The target is a DNA-binding transcriptional regulator of the LysR family, from Alphaproteobacteria.

Target sequence, possibly a single domain of the protein: MIALAIGPPLRVAVVATPGYLNDHPAPMEPADLTAHRCVAYGDAHGDLSPWSFERDGRAVTVTPGRGPVFNDGDLLVAAALEGFGILYILEDLVAAPIADGRLTRLLEPWCEPFAGYHLYYADRRGTAAFELFKETLRESRAV

Starting nanobody, numbered sequentially along the chain like the target: QVQLQESGGGLVQAGGSLRLSCAASGNSGSDRGRGWYRQAPGKEREFVAAILQGDVTSYADSVKGRFTISRDNAKNTVYLQMNSLKPEDTAVYYCASAGGDYWGQGTQVTVSS

The predicted pose of the binder on its target:
């Protein structure tokens, strides 16, 4: 099945407050996230979406843990802004707090852009970014 | 600077209840989110519950349905109501600011069978 183009390329951002990072050294690669508190997306069954990364053709996934779980993008961003831990989310949802310094961007070389239409096809893989993207589209289209 | 003080710990029999309190004081006693964590002997400190600004809550799976986090902003105090306690809930319970910048000294909870 070939996914249809539905918009410009998308990118995830990994972010945390400077305050959190003062007490917890920034991760240098995705595997380091296992030692961090992570603000995670959980579905209606409580299952956590893994965080997917890619750099130079190497794919890595990490299951977030040690922190709070929400099923809503706005709540995830709010928790990250309050310093509860590291968040993995669509970049557009955290662009403003990155720009004004409330959130520091992490693991940027592992967060390459991807095509929006590819998200529909990848839904069967259960990535955190894809689940949040679907939720954002449903909420914006409900009006 | 914020100081956090836990209270309400103690010895209780399995099936019992306790309510922990986390009072905040100091110059920046703002309405920030707070969390409860616990550390059993020989184990890593683990997340228990969080309350965000606006009173949105999240719980670890192991306590969901048994523990309730709440706050009283007039007293700058966050509570953890612990019901249906089990021996595996035995731990030192810590209150922390959301960013982990400030921690209490901990309060011991011991659940006997």
């Amino acid at each position: 099945m070939i996914a249809l183009a539905i918009g410009p390329p998308l990118r995830v951002a990994v972010v945390a407050t400077p305050g959190y990072l003062n007490d917890h050294p920034a991760p240098m690669e995705p595997a380091d996230l296992t030692a961090h508190r992570c603000v995670a997306y959980g579905d209606a069954h409580g299952d956590l979406s893994p965080w997917s990364f890619e750099r130079d053709g190497r794919a890595v996934t990490v299951t977030p843990g040690r922190g709070p779980v929400f099923n809503d993008g706005d709540l995830l961003v709010a928790a990250a802004l309050e310093g509860f831990g590291i968040l993995y989310i669509l970049e557009d949802l955290v662009a403003a707090p990155i720009a004004d310094g409330r959130l520091t961007r992490l693991l940027e070389p592992w967060c390459e852009p991807f095509a929006g239409y590819h998200l529909y096809y990848a839904d069967r893989r259960g990535t955190a970014a894809f689940e949040l993207f679907k939720e954002t589209l449903r909420e914006s289209r409900a009006v | 600077q914020v100081q956090l003080q836990e209270s309400g710990g103690g010895l209780v029999q399995a099936g019992g209840s306790l309510r922990l309190s986390c009072a905040a004081s100091g110059n920046s006693g703002s309405d920030r989110g707070r969390g409860w964590y616990r550390q059993a002997p020989g184990k890593e400190r683990e997340f228990v519950a969080a309350i965000l600004q606006g009173d949105v809550t999240s719980y670890a799976d192991s306590v969901k349905g048994r523990f309730t986090i709440s706050r009283d902003n007039a007293k700058n105090t966050v509570y953890l109501q612990m019901n249906s306690l089990k021996p595996e809930d035995t731990a030192v319970y810590y209150c922390a600011s959301a960013g982990g910048d400030y921690w209490g000294q901990g309060t011991q909870v011991t659940v006997s069978s």

Every structure and binding outcome here is a computational prediction, and none has been measured.

The first candidate makes the replacement S58V in the binder's CDR2. The serine rests against the target's P68 and F70 and hydrogen-bonds to the backbone of its V69. Is S58V predicted to be beneficial, detrimental or neutral?

Detrimental, by a large margin. The candidate has no reliably modelled binding position. Valine has no hydroxyl, so it probably leaves a backbone polar group on the target without a partner. The starting design remains the running best.

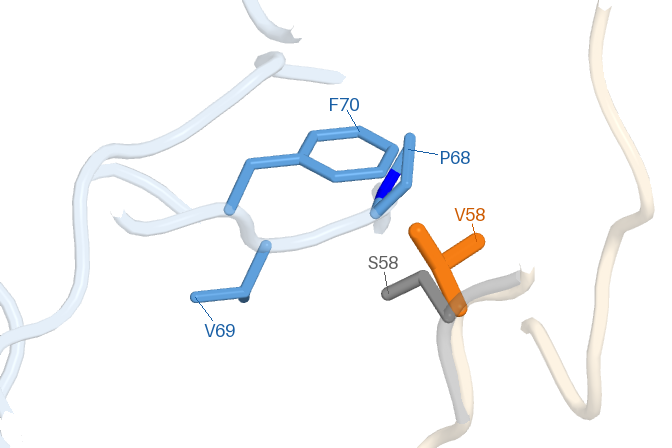
S58V laid onto the earlier design's pose near target P68, V69 and F70, with the old side chain gray, the new one orange and the target's residues blue. Here and below, any dashes link polar atoms that lie close in one sampled model; the text goes by what most predictions agree on, which may be fewer bonds.

The next candidate combines Q53V in CDR2 with G99F in CDR3. Both original residues use their backbones to hydrogen-bond to the target's E82. True or false: the pair makes the nanobody a weaker predicted binder.

True, much weaker, and both replacements are dropped. No dependable complex emerges. A phenyl ring may not fit where glycine approaches the target so closely, but this candidate cannot separate that effect from the valine's.

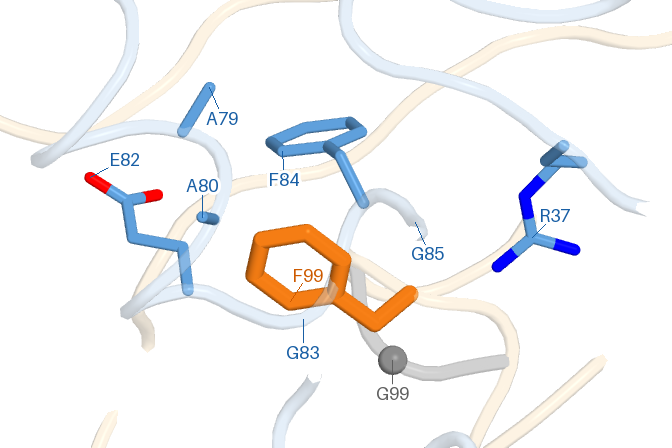
G99F laid onto the earlier design's pose, among target residues including R37, E82, G83 and F84.

In the binder's CDR1, G33 also makes a backbone hydrogen bond to the target's E82. Is G33L a predicted upgrade?

No, a steep downgrade, and G33 stays. The model cannot place this nanobody on the target with any certainty. Glycine allows close approaches and unusual backbone angles, and leucine may deny the loop whichever of these it needs to reach E82.

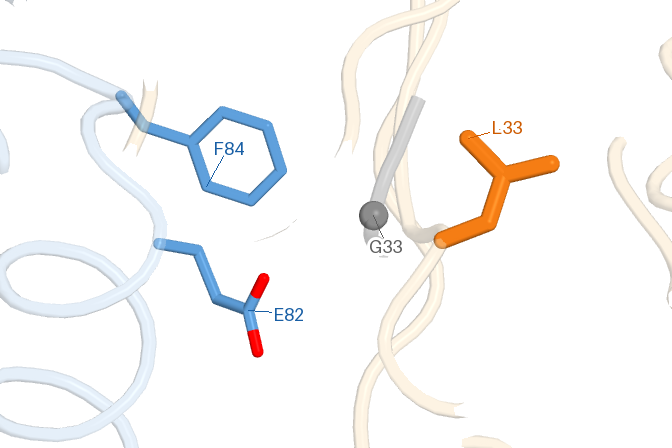
G33L beside target E82 and F84.

G99L changes only the CDR3 glycine whose backbone pairs with that of the target's E82. What is the predicted binding verdict?

Unfavorable: far weaker binding, so the running best is unchanged. The binding arrangement becomes uncertain. A bulky residue at 99 is therefore enough on its own to spoil the prediction, plausibly by holding the backbones apart.

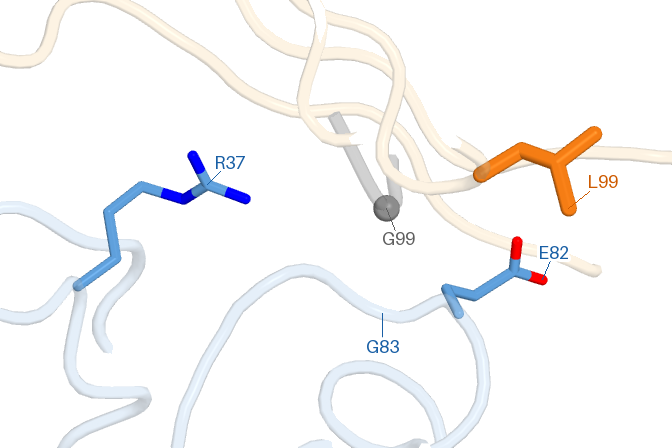
G99L near target R37, E82 and G83.

The binder's L52, in CDR2, lies against the target's F70, A78, A79, E82 and F84. Is the L52D variant expected to bind more strongly or more weakly than the running best?

Much more weakly, and the leucine is kept. No convincing pose is found. Aspartate would bring a negative charge into a mostly hydrophobic patch, next to the already negative E82, while giving up leucine's nonpolar surface.

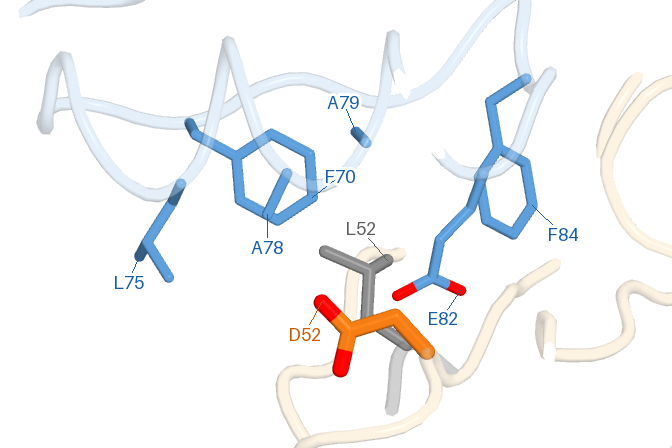
L52D laid onto the earlier design's pose, with target F70, L75, A78, A79, E82 and F84.

Q53S shortens the neighboring CDR2 residue, whose contact with the target is a backbone hydrogen bond to E82. Which label fits its predicted effect: beneficial, detrimental or neutral?

Beneficial. S53 keeps the backbone bond, and its side chain now hydrogen-bonds to E82 as well. A short serine probably holds its hydroxyl at a suitable distance, whereas the longer, more flexible glutamine makes no such bond. This candidate becomes the running best.

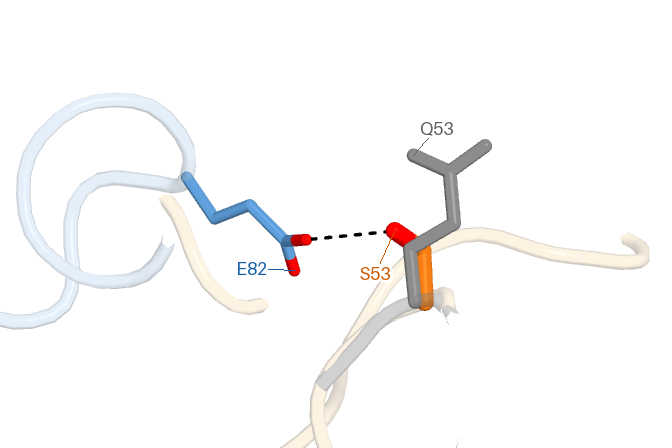
Q53S beside target E82.

S53G removes that serine side chain, which joins the binder's backbone in bonding to the target's E82. True or false: S53G weakens predicted binding.

True, it becomes weaker, and S53 stays. Glycine retains the backbone bond but loses the side-chain one. This suggests that serine's advantage comes from its hydroxyl, and that smallness alone is not enough.

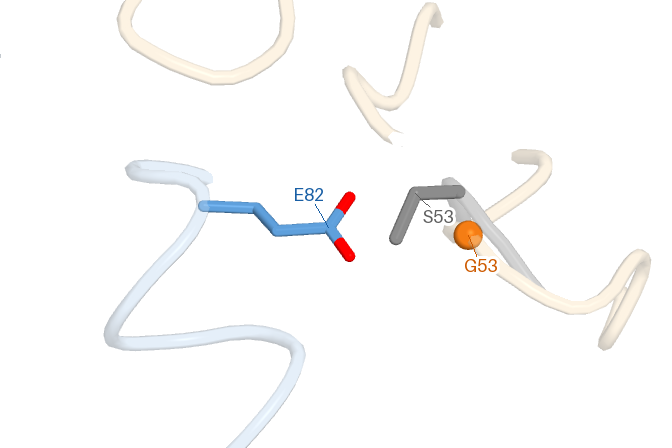
S53G beside target E82.

In the running best, A98 in CDR3 touches the target's E82 and F84 and forms a backbone-to-backbone hydrogen bond with F84. Does the model rate A98V an upgrade?

No, a major downgrade, so it is set aside. The nanobody no longer docks reliably. Valine branches right next to the backbone, and that shape may crowd the target or disturb the loop.

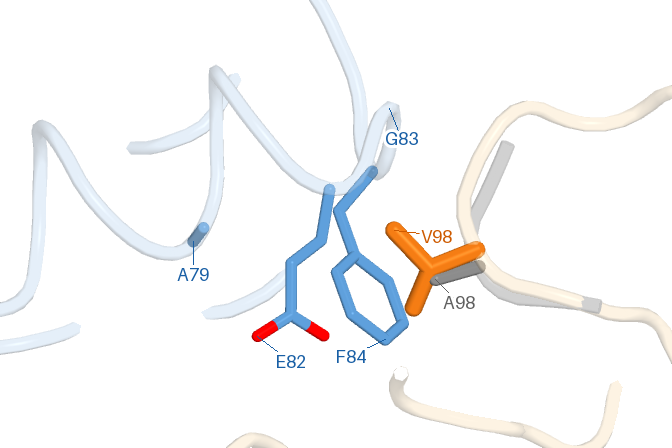
A98V laid onto the earlier design's pose near target A79, E82, G83 and F84.

L52P alters the CDR2 leucine that now sits against the target's F70, A79, E82 and F84. What is the computed verdict on binding?

Unfavorable: much weaker binding, and L52 is retained. There is no trustworthy pose to inspect. Proline is nonpolar, but it lacks leucine's reach and restricts the backbone, so it may both underfill the patch and bend the loop that carries S53.

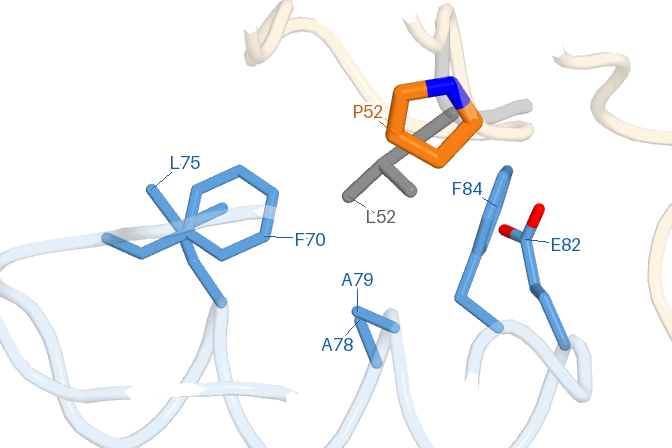
L52P laid onto the earlier design's pose, with target F70, L75, A78, A79, E82 and F84.

Another candidate pairs G35W in CDR1 with A98M in CDR3. The binder's G35 only grazes the target's F84, while A98 contacts E82 and F84 and bonds to the F84 backbone. Is this variant a stronger or weaker predicted binder than the running best?

Far weaker, and neither replacement is kept. Its placement on the target is unresolved. Both add bulk near F84, so crowding is a reasonable guess, though either could be responsible.

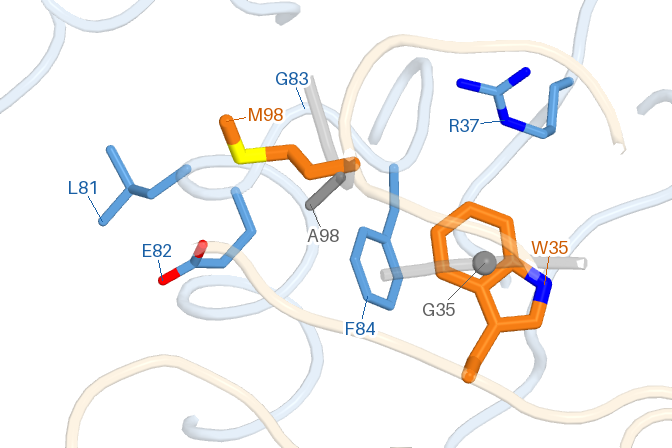
G35W and A98M near target R37, L81, E82, G83 and F84.

G35R and G99S arrive together, replacing the binder glycine that brushes the target's F84 and the one that bonds to the backbone of E82. Would you label the predicted effect beneficial, detrimental or neutral?

Strongly detrimental, so both glycines stay. The model settles on no credible complex. Arginine may be too large for position 35, or even serine may be too much at 99, and the pair does not reveal which.

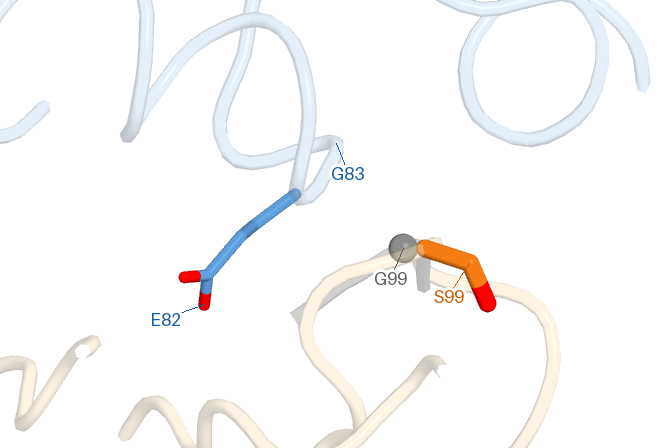
G99S laid onto the earlier design's pose beside target E82 and G83.

S58G strips the side chain from the CDR2 serine that touches the target's P68 and F70 and bonds to the V69 backbone. True or false: the result is a weaker binder in the prediction.

True, far weaker, and S58 remains. Once again the pose is unreliable. Valine is larger than serine and glycine smaller, yet both fare badly, which points to the missing hydroxyl as the likely common cause.

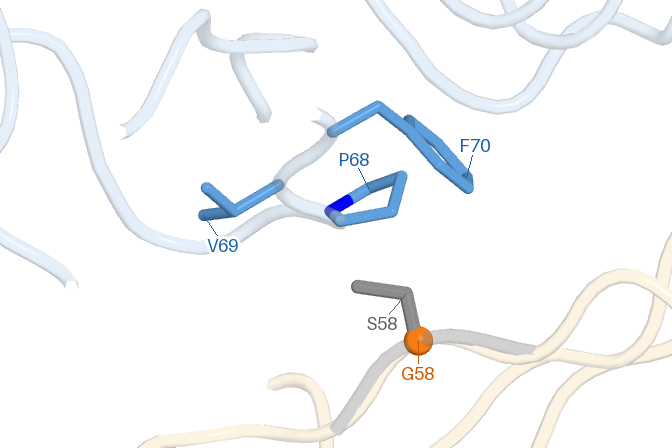
S58G laid onto the earlier design's pose near target P68, V69 and F70.

A98P places a proline in CDR3, where the alanine lies against the target's E82 and F84 and bonds to the F84 backbone. Is it expected to be an upgrade?

Yes, a large upgrade. P98 nestles against the target's G83 and F84, and the backbone hydrogen bond to F84 is gone. Further along the loop, the binder's D101 gains a salt bridge with the target's R37. Proline's compact ring may fix CDR3 in a shape that suits this surface and brings those charges together, which valine's branched side chain would not be expected to do. The running best now carries Q53S and A98P.

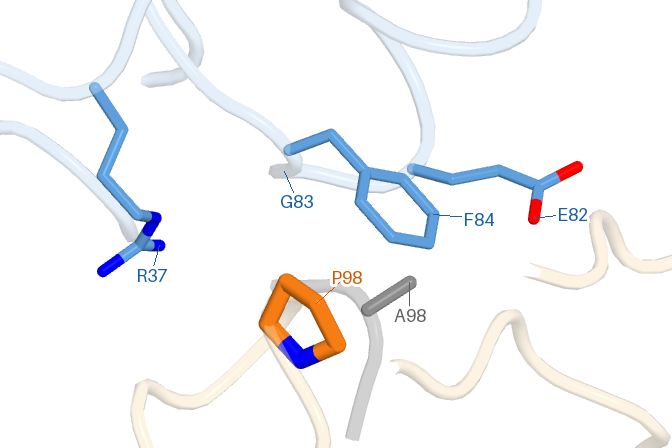
A98P with target R37, E82, G83 and F84.

R34M in CDR1 comes with V56A in CDR2. The binder's R34 has only glancing contact with the target's F84, and V56 leans on F70 and L75. What verdict does the prediction give on binding?

Favorable: stronger binding, and both replacements join the running best. M34 still only skims F84, while A56 keeps the contact with L75 and loses the one with F70. These contacts do not explain the gain, and neither replacement can be credited alone.

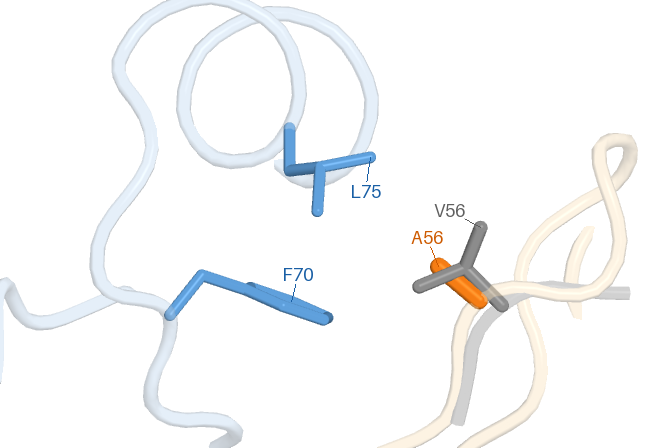
V56A beside target F70 and L75.

L52Y puts an aromatic ring in place of the CDR2 leucine that contacts the target's F70, A79, E82 and F84. Is this variant modelled as a stronger or weaker binder than the running best?

Much weaker, so the leucine stays. No well-defined complex is predicted. Tyrosine is probably too long and rigid for the space between the target's phenylalanines and its helix. Taken with aspartate and proline, it suggests that this site selects for shape as well as hydrophobicity.

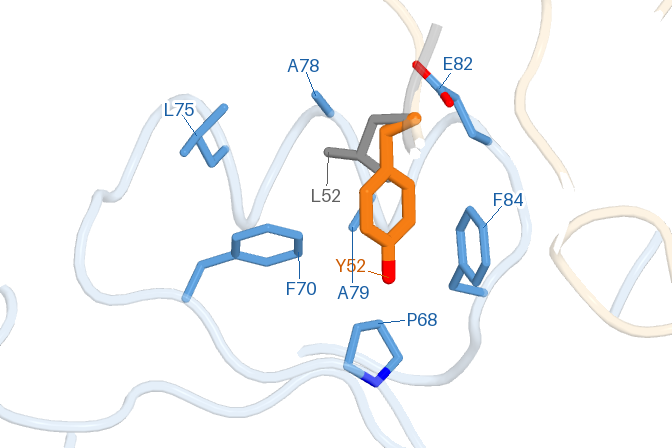
L52Y laid onto the earlier design's pose, with target P68, F70, L75, A78, A79, E82 and F84.

The best design overall carries R34M, Q53S, V56A and A98P. It is predicted to bind far better than the starting nanobody, and its interface is modelled with confidence.

Final sequence: QVQLQESGGGLVQAGGSLRLSCAASGNSGSDRGMGWYRQAPGKEREFVAAILSGDATSYADSVKGRFTISRDNAKNTVYLQMNSLKPEDTAVYYCASPGGDYWGQGTQVTVSS

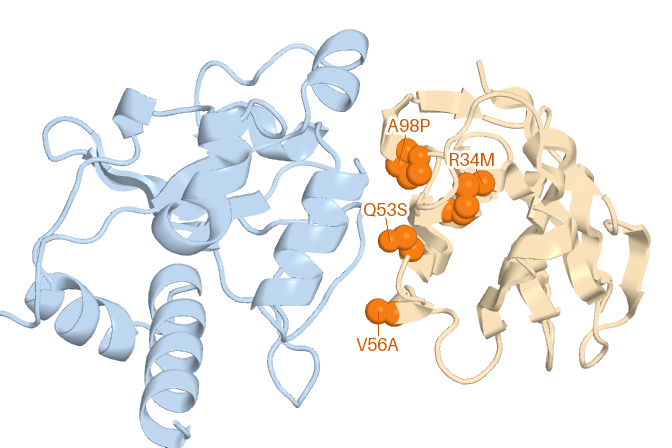
The whole final complex, with the target pale blue, the binder pale orange and the side chains that differ from the start shown as orange spheres.

For this target, the predictions favor a close fit around E82 and F84. The target's E82 takes hydrogen bonds from the backbones of the binder's G33 and S53, and serine's hydroxyl serves it better than glutamine or glycine does. The hydrophobic patch formed by the target's F70, A79 and F84 suits leucine at binder position 52, with A50 also against F84 and a small A56 against L75. Along the target's P68 to F70 loop, binder position 58 appears to need a small hydroxyl side chain that can bond to the V69 backbone.

In CDR3, the predictions favor proline at 98, against the target's F84. It comes with a salt bridge from the binder's D101 to the target's R37, even though D101 stays close to the like-charged target residue D23. The framework contributes too, although no candidate varies its contacts: the binder's Y37 rests on the target's R37, F47 lies along R66 to P68, and E44 forms a salt bridge with R66.

The predictions argue against bulk at binder positions 33 and 99, valine at 98, loss of the hydroxyl at 53 or 58, and aspartate, proline or tyrosine at 52. Large residues at 35 are also suspect, though they appear only alongside other replacements.